# Tuning a minibinder against a streptococcal GH25 lysozyme

The target, a GH25 family lysozyme from Streptococcus: AKVFYNPASPYSPSYYWLDVEDKTMSNMNEGVENFRAKLASLGAKNIGIYVGVYFMEEHSIDTGKFTSVWIPSYGSDSGFLESSPKTDLDYDIHQYTSKGKIAGFDHDLDINVISPLKNKEETFRKLFLKP

The starting 78-residue binder: MPDWSIVNLGRRARERKSDEELERYEERAREVAAEAAEEGFDAEVRRVVIARPGEDVSPEAIERRSRRSIMLVPRRRR

Backbone model:
């Protein structure tokens, strides 16, 4: 389908990701939680967070109420997977490069893998398919 | 590329592309998925929502964000 469909809620795509890369307010953890809670109050159930390990640690971002964690960690940003993020954080997706070359596109793309510690099919279903 | 790779448009491109450019990007992604399927690799195009803290979450904004948050995702052929 060209649009994620949920007849019970207009705010229910397969996943709703909060992109947390920049300090946009004085208390980032409070602001991030307030935004998550607002989405939840509007009916969103699948609310994940995209956040780097250093940013999370520097700003004490609590990822525990998000249903999925997506971590950018590029190494040398070579276009290829180098190593997994160094973290004890329970995450589903690792964005491993911003310089992906994919046949058919004339510009770089972000490329991601599901965590090597997760069942790939179960995680794919969690992130992109309805139960 | 590893199995189960997920591909997405980078943040700057998501923010800078016109509606027409995003439409062409999505069409191209569907063509790439179809070509991959012919070669025995199963892929499809999905929309998610990617928003920054404080952004508008009205139904209209959600729809707009989904067009900017298009992913090429793996799916095995049956």
């Amino acid at each position: 389908a060209k649009v994620f469909y949920n007849p019970a809620s207009p705010y229910s795509p397969s996943y709703y990701w909060l992109d947390v890369e920049d300090k946009t307010m004085s208390n980032m953890n409070e602001g991030v939680e307030n935004f998550r809670a607002k989405l939840a109050s509007l009916g969103a159930k699948n609310i994940g967070i995209y956040v780097g390990v250093y940013f999370m640690e520097e700003h004490s971002i609590d990822t525990g109420k998000f249903t999925s964690v997506w971590i950018p960690s590029y190494g040398s940003d070579s276009g290829f997977l180098e190593s997994s993020p160094k973290t004890d954080l329970d995450y589903d997706i690792h964005q491993y490069t911003s310089k992906g070359k994919i046949a058919g596109f004339d510009h770089d793309l972000d490329i991601n893998v599901i965590s090597p510690l997760k069942n790939k099919e179960e995680t794919f279903r969690k992130l992109f398919l309805k139960p | 590329m590893p199995d189960w790779s997920i591909v997405n448009l980078g943040r700057r491109a998501r923010e800078r592309k016109s509606d027409e450019e995003l439409e062409r990007y999505e069409e191209r992604a569907r063509e790439v998925a179809a070509e991959a399927a012919e070669e025995g690799f199963d892929a499809e195009v999905r929309r998610v929502v990617i928003a920054r803290p404080g952004e508008d979450v009205s139904p209209e904004a959600i729809e707009r964000r989904s067009r900017r948050s298009i992913m090429l995702v793996p799916r095995r052929r049956r």

The binder's first strand paired with the backbone at target D110 and N112, and its second with target Y15, W17 and D19. Nearby, the target offered aromatic surfaces (W70, F105, F124, F128) and an acidic patch (D19, E21, D22).

No affinities were measured: every structure and outcome here is a prediction. Each mutant was built on, and compared with, the best design so far, called the incumbent.

## 1. R11V+R47D

R11V+R47D in the binder was predicted to weaken binding greatly. Valine removed the first helix's salt bridges to target E21 and D22. D47, on the second strand, gained backbone hydrogen bonds to target S14, but binder N8 lost bonds to target Q95 and D110. Neither mutation could be blamed alone.

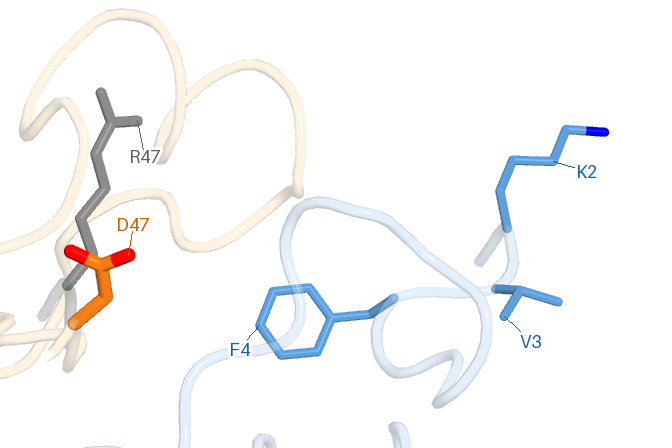
R47D beside target K2, V3 and F4, with the old side chain gray, the new orange and the target blue. Here and below, any dashes link polar atoms that lie close in one sampled model; the text counts only contacts that most of the models share.

## 2. R14L+R30Q

For R14L+R30Q, the expected binding was weaker than the incumbent's. Leucine could not keep the first helix's salt bridge to target D19, and binder V48 slipped off target F128. Position 30 made no steady contact either way, and the pairing left the cause unsettled.

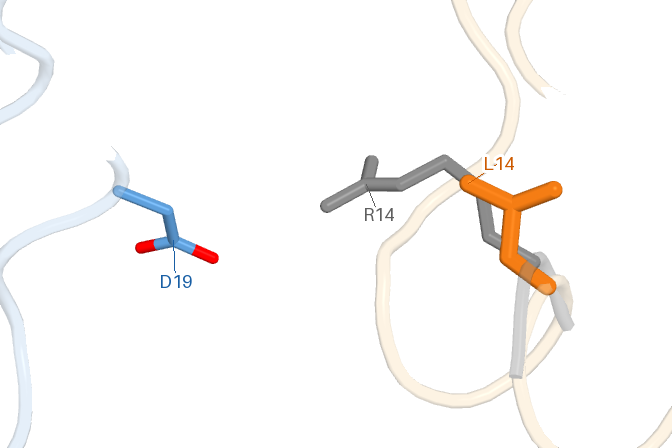
R14L near target D19.

## 3. R11S+A51L

With R11S+A51L, the binder's predicted standing was level with the incumbent's. Serine gave up the bridges to target E21 and D22, but binder R52 picked up bridges to target D19 and E21. L51 kept its strand pairing and extended its packing from target F35 to L39. These gains may have offset the loss.

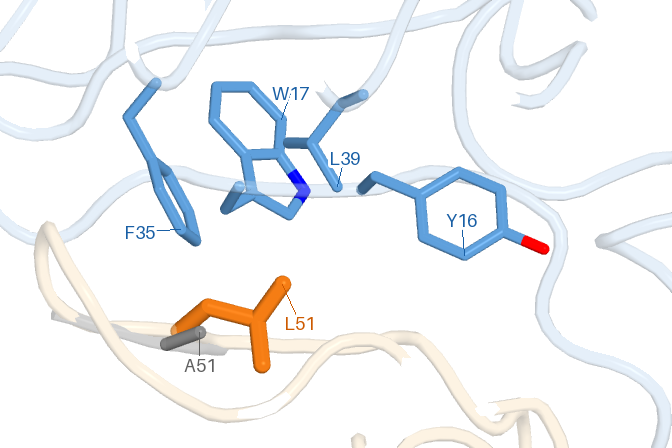
A51L among target Y16, W17, F35 and L39.

## 4. I6F+R28Q

The I6F+R28Q binder was expected to bind about as avidly as the incumbent. On the first strand, F6 kept the backbone bonds to target N112 and added packing against target I93. On the second helix, Q28 still met target F105 but lost the bond to target G104's backbone.

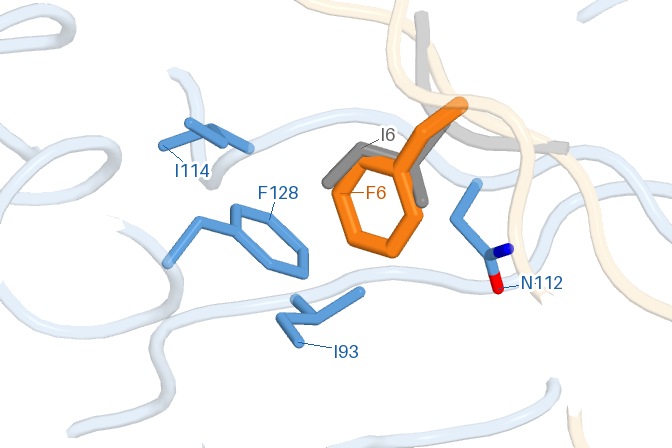
I6F beside target I93, N112, I114 and F128.

## 5. Y25R+I62M

When Y25R+I62M was applied, predicted binding fell sharply. Binder Y25, on the second helix, had rested against target F105 and H107, whereas arginine found no steady partner. M62, on the third helix, shifted from target Y16 to F4. An aromatic ring plausibly suited the surface facing position 25 better than a flexible, charged chain.

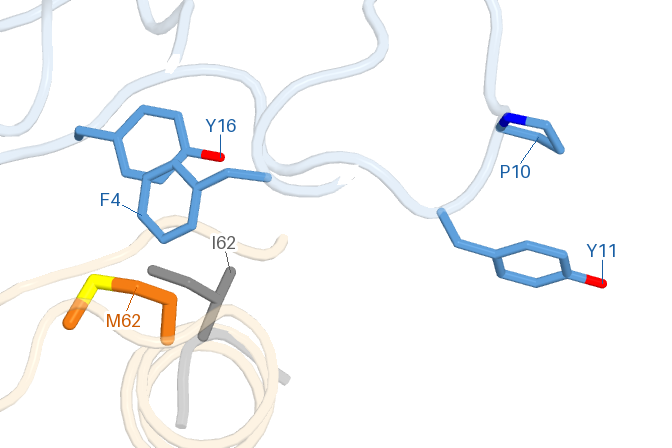
I62M with target F4, P10, Y11 and Y16.

## 6. N8Q+G10H+R52M

Bearing N8Q+G10H+R52M, the binder was predicted to bind far less strongly, and no reliable complex emerged. Binder N8 had hydrogen-bonded to target Q95, D110 and N112, loop residue G10 had grazed target D110, and R52 had bridged to target D22. A longer amide, a stiffer loop or the lost charge could each have mattered.

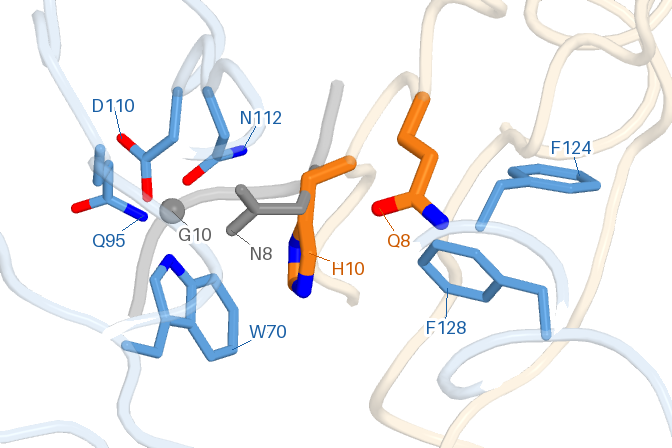
N8Q and G10H laid onto the incumbent's pose, near target W70, Q95, D110 and N112.

## 7. R46K+R78V

R46K+R78V left predicted binding essentially as it was. K46, on the second strand, kept the hydrogen bond to target F128's backbone and also leaned on that residue. V78 removed a positive charge near target R125 at the binder's tail, with no net benefit evident.

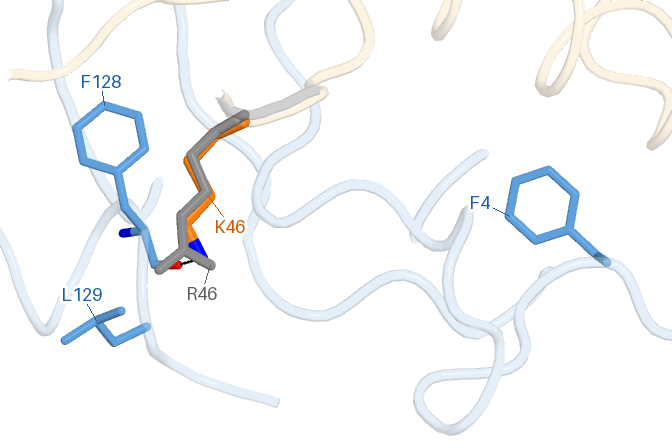
R46K beside target F4, F128 and L129.

## 8. R14Y+R47N

For R14Y+R47N, the expected binding was stronger, and this mutant became the incumbent. Binder R47 had only brushed the target, but N47 lay against target Y11 and formed a backbone bond with target S14. Binder S66 and R67 also engaged that tyrosine.

Y14 made no steady contact, so its bridge to target D19 was apparently dispensable. D47 had also bonded to target S14, which made the contacts around target Y11 the more distinctive gain, though neither mutation was tested alone.

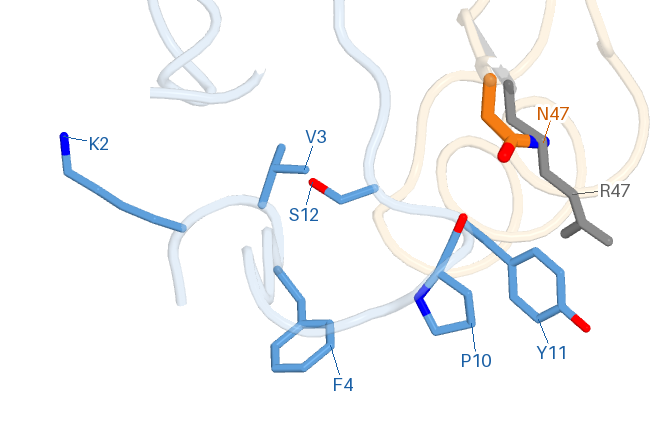
R47N near target F4, P10, Y11 and S12.

## 9. M1V+V73A

With M1V+V73A, the binder ranked below the incumbent in predicted binding. V1 kept contact with target I111 but no longer reached I102. On the third strand, A73 lost valine's packing against target F124 and F128, probably because a methyl group was too short.

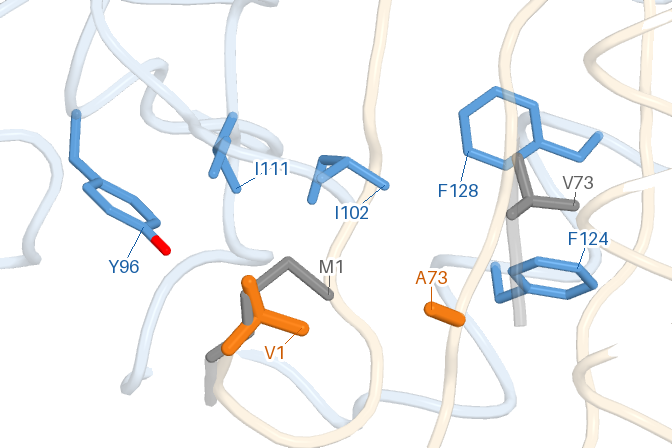
M1V and V73A with target I102, I111, F124 and F128.

## 10. S5A+R77K

The S5A+R77K binder was expected to bind less avidly. Position 5, in the opening loop, only skimmed the target before and after, and position 77 had no steady partner. Elsewhere, binder W4 lost target I114 and binder R52 lost its bridge to target D22. Contacts at the mutated positions did not explain the decline.

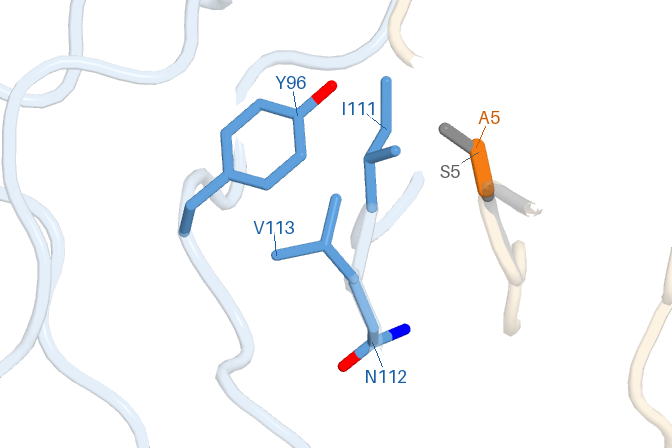
S5A near target Y96, I111, N112 and V113.

## 11. P59A+L72E

When P59A+L72E was applied, predicted binding dropped steeply. Binder L72, on the third strand, had packed against target F105, while glutamate lay against target F124 instead. A carboxylate among phenylalanines was probably costly. Position 59 stayed marginal to the interface, although losing proline might have affected the third helix.

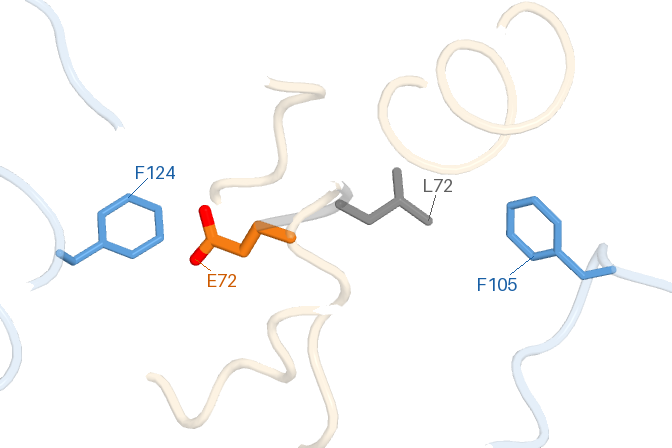
L72E with target F105 and F124.

## 12. Y25R+R52S

Bearing Y25R+R52S, the binder was predicted to bind less strongly. Arginine again abandoned the packing of binder Y25, here against target F105, H107 and L109. Serine, in the loop after the second strand, could neither pack against target D19 nor bridge to D22. This second decline with Y25R supported a role for the ring without isolating it.

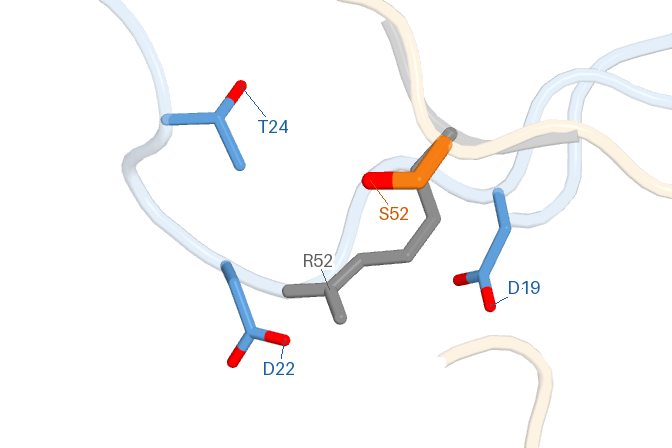
R52S near target D19, D22 and T24.

## 13. R11N+Y25V+V48A

R11N+Y25V+V48A was predicted to weaken binding severely, and the binder could not be placed with confidence. The mutations removed the charge bridging to target D19, the ring against target F105 and part of the side chain against target W17. Their separate costs remained unknown.

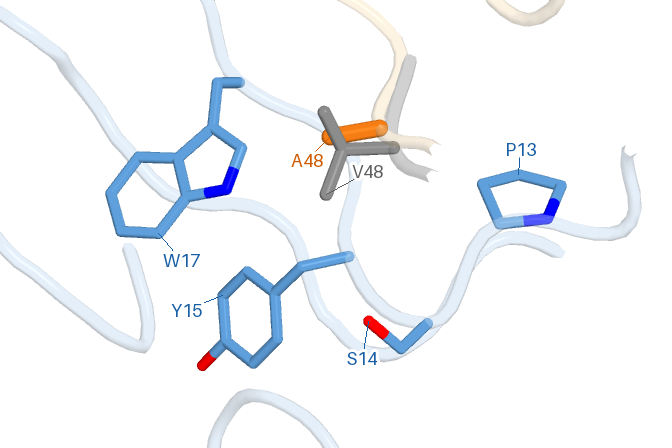
V48A beside target P13, S14, Y15 and W17.

## 14. K17V+V73I+R78D

For K17V+V73I+R78D, the expected binding was weaker. I73 still packed against target F124 and F128, loop position 17 still only grazed target H107, and position 78 remained free. Binder N8 lost its hydrogen bond to target Q95, but the local contacts offered no clear explanation.

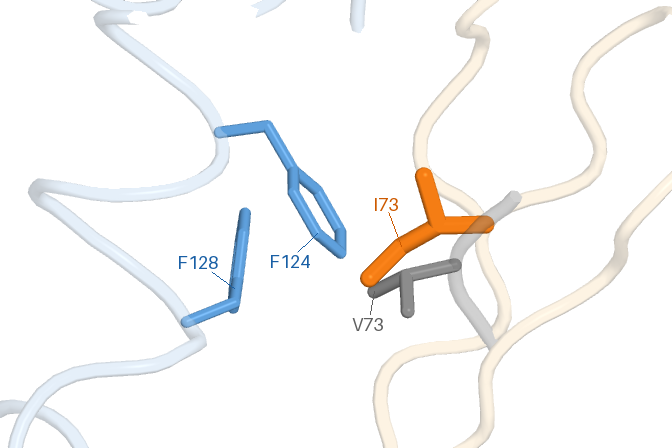
V73I against target F124 and F128.

## 15. M1Y+I6W

With M1Y+I6W, the binder ranked far below the incumbent in predicted binding. Y1 lost methionine's packing against target I102 and I111. W6 kept its backbone bonds and reached target I93 and I114, while binder W4 lost that same I114. Phenylalanine had been tolerated at position 6, so tryptophan may have exceeded the available room.

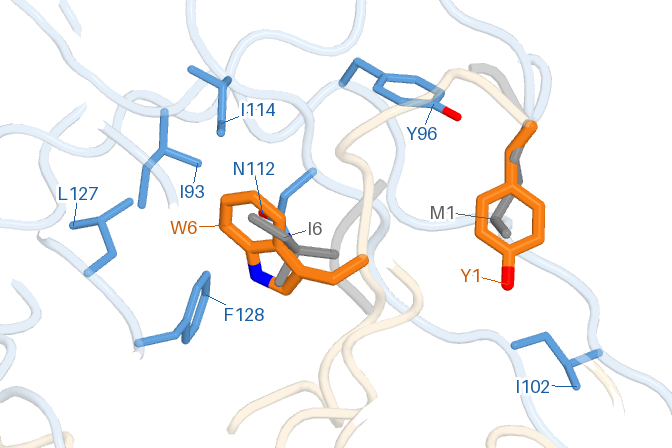
I6W and M1Y among target I93, Y96, I102, I114 and F128.

## 16. N47L+R52H

The N47L+R52H binder was expected to bind much less avidly. L47 lost both target Y11 and the backbone bond to target S14, and binder S66 also let go of that tyrosine. H52 hydrogen-bonded to target D19 but lacked the bridge to D22. A small polar amide seemed to suit the strand at position 47 better than leucine.

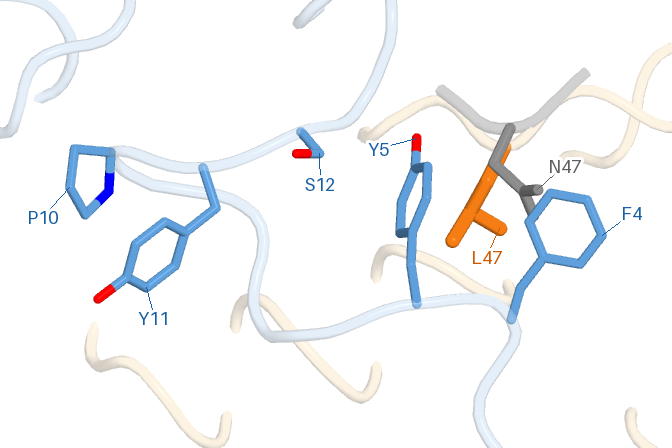
N47L near target F4, P10, Y11 and S12.

## 17. W4Y+R46E+E55G

When W4Y+R46E+E55G was applied, predicted binding rose, giving a new incumbent. In the opening loop, Y4 kept the packing against target I114, K120 and F124 and added a hydrogen bond to target E121, a natural partner for its hydroxyl. E46 lost the bond to target F128's backbone but stayed against that residue.

G55 made little contact itself, yet nearby binder P53 gained contacts with target T24 and M25, perhaps because glycine let the loop settle. The credit belonged to the three mutations together.

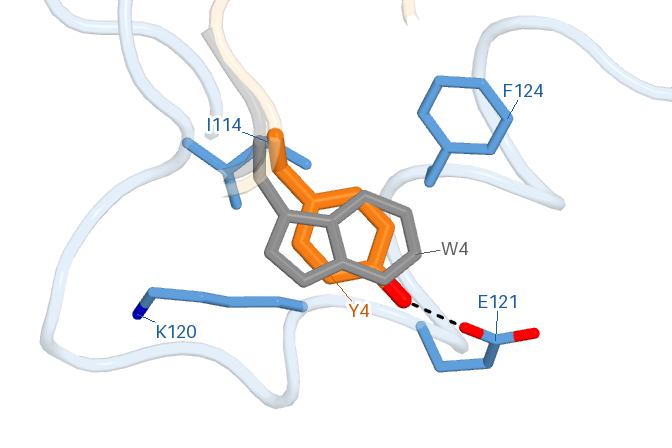
W4Y with target I114, K120, E121 and F124.

## 18. V7I+F41W

Bearing V7I+F41W, the binder was predicted to bind more strongly and became the incumbent. I7, on the first strand, met target I102 and L109 as valine had, possibly filling that hydrophobic patch better. Position 41 had no steady target contact before or after. Binder I6 gained packing against target I93 and N112, while binder M1 and P2 lost contacts. The source of the gain remained uncertain.

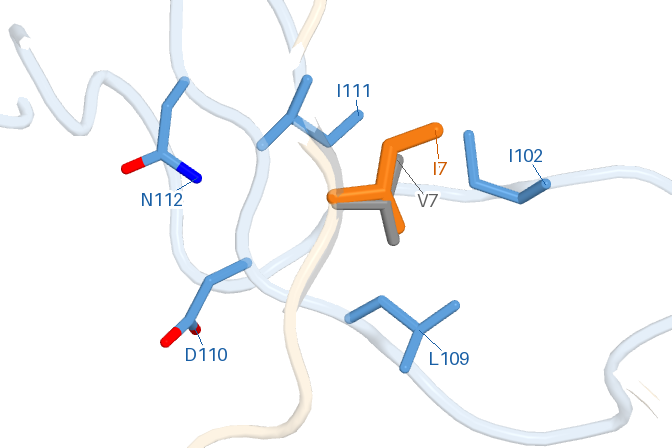
V7I beside target I102, L109 and I111.

## What the target wants from a binder

The best design carried W4Y+V7I+R14Y+F41W+R46E+R47N+E55G. It was predicted to bind far better than the start, with a confidently modelled interface.

Its sequence: MPDYSIINLGRRAYERKSDEELERYEERAREVAAEAAEEGWDAEVENVVIARPGGDVSPEAIERRSRRSIMLVPRRRR

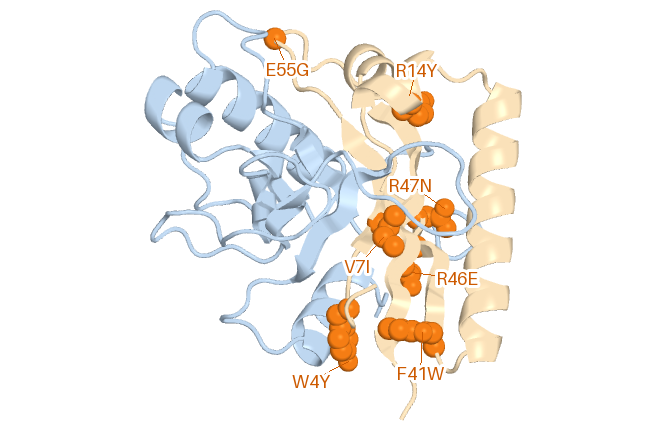
The final complex, with the target pale blue, the binder pale orange and the changed side chains as orange spheres.

The predictions favored keeping both strand pairings: binder I6 and N8 with target N112 and D110, and binder N47, V49 and A51 with target S14, Y15, W17 and D19. Asparagine suited binder position 8, amid a polar network, and position 47, beside target Y11.

Around these strands, the favored designs matched hydrophobic surfaces with side chains of fitting size. Binder Y4 packed against target F124 while bonding to E121, and binder I7 met target I102 and L109. Binder Y25 covered target F105, and binder M71 and V73 met target F128. Binder R11 and R52 faced the acidic patch, although individual salt bridges could be given up.

The predictions disfavored mutants that replaced binder Y25 or R52, put tryptophan at 6, buried a charge at 72 or shortened V73. Because mutations always came in groups, each of these cautions remained an inference.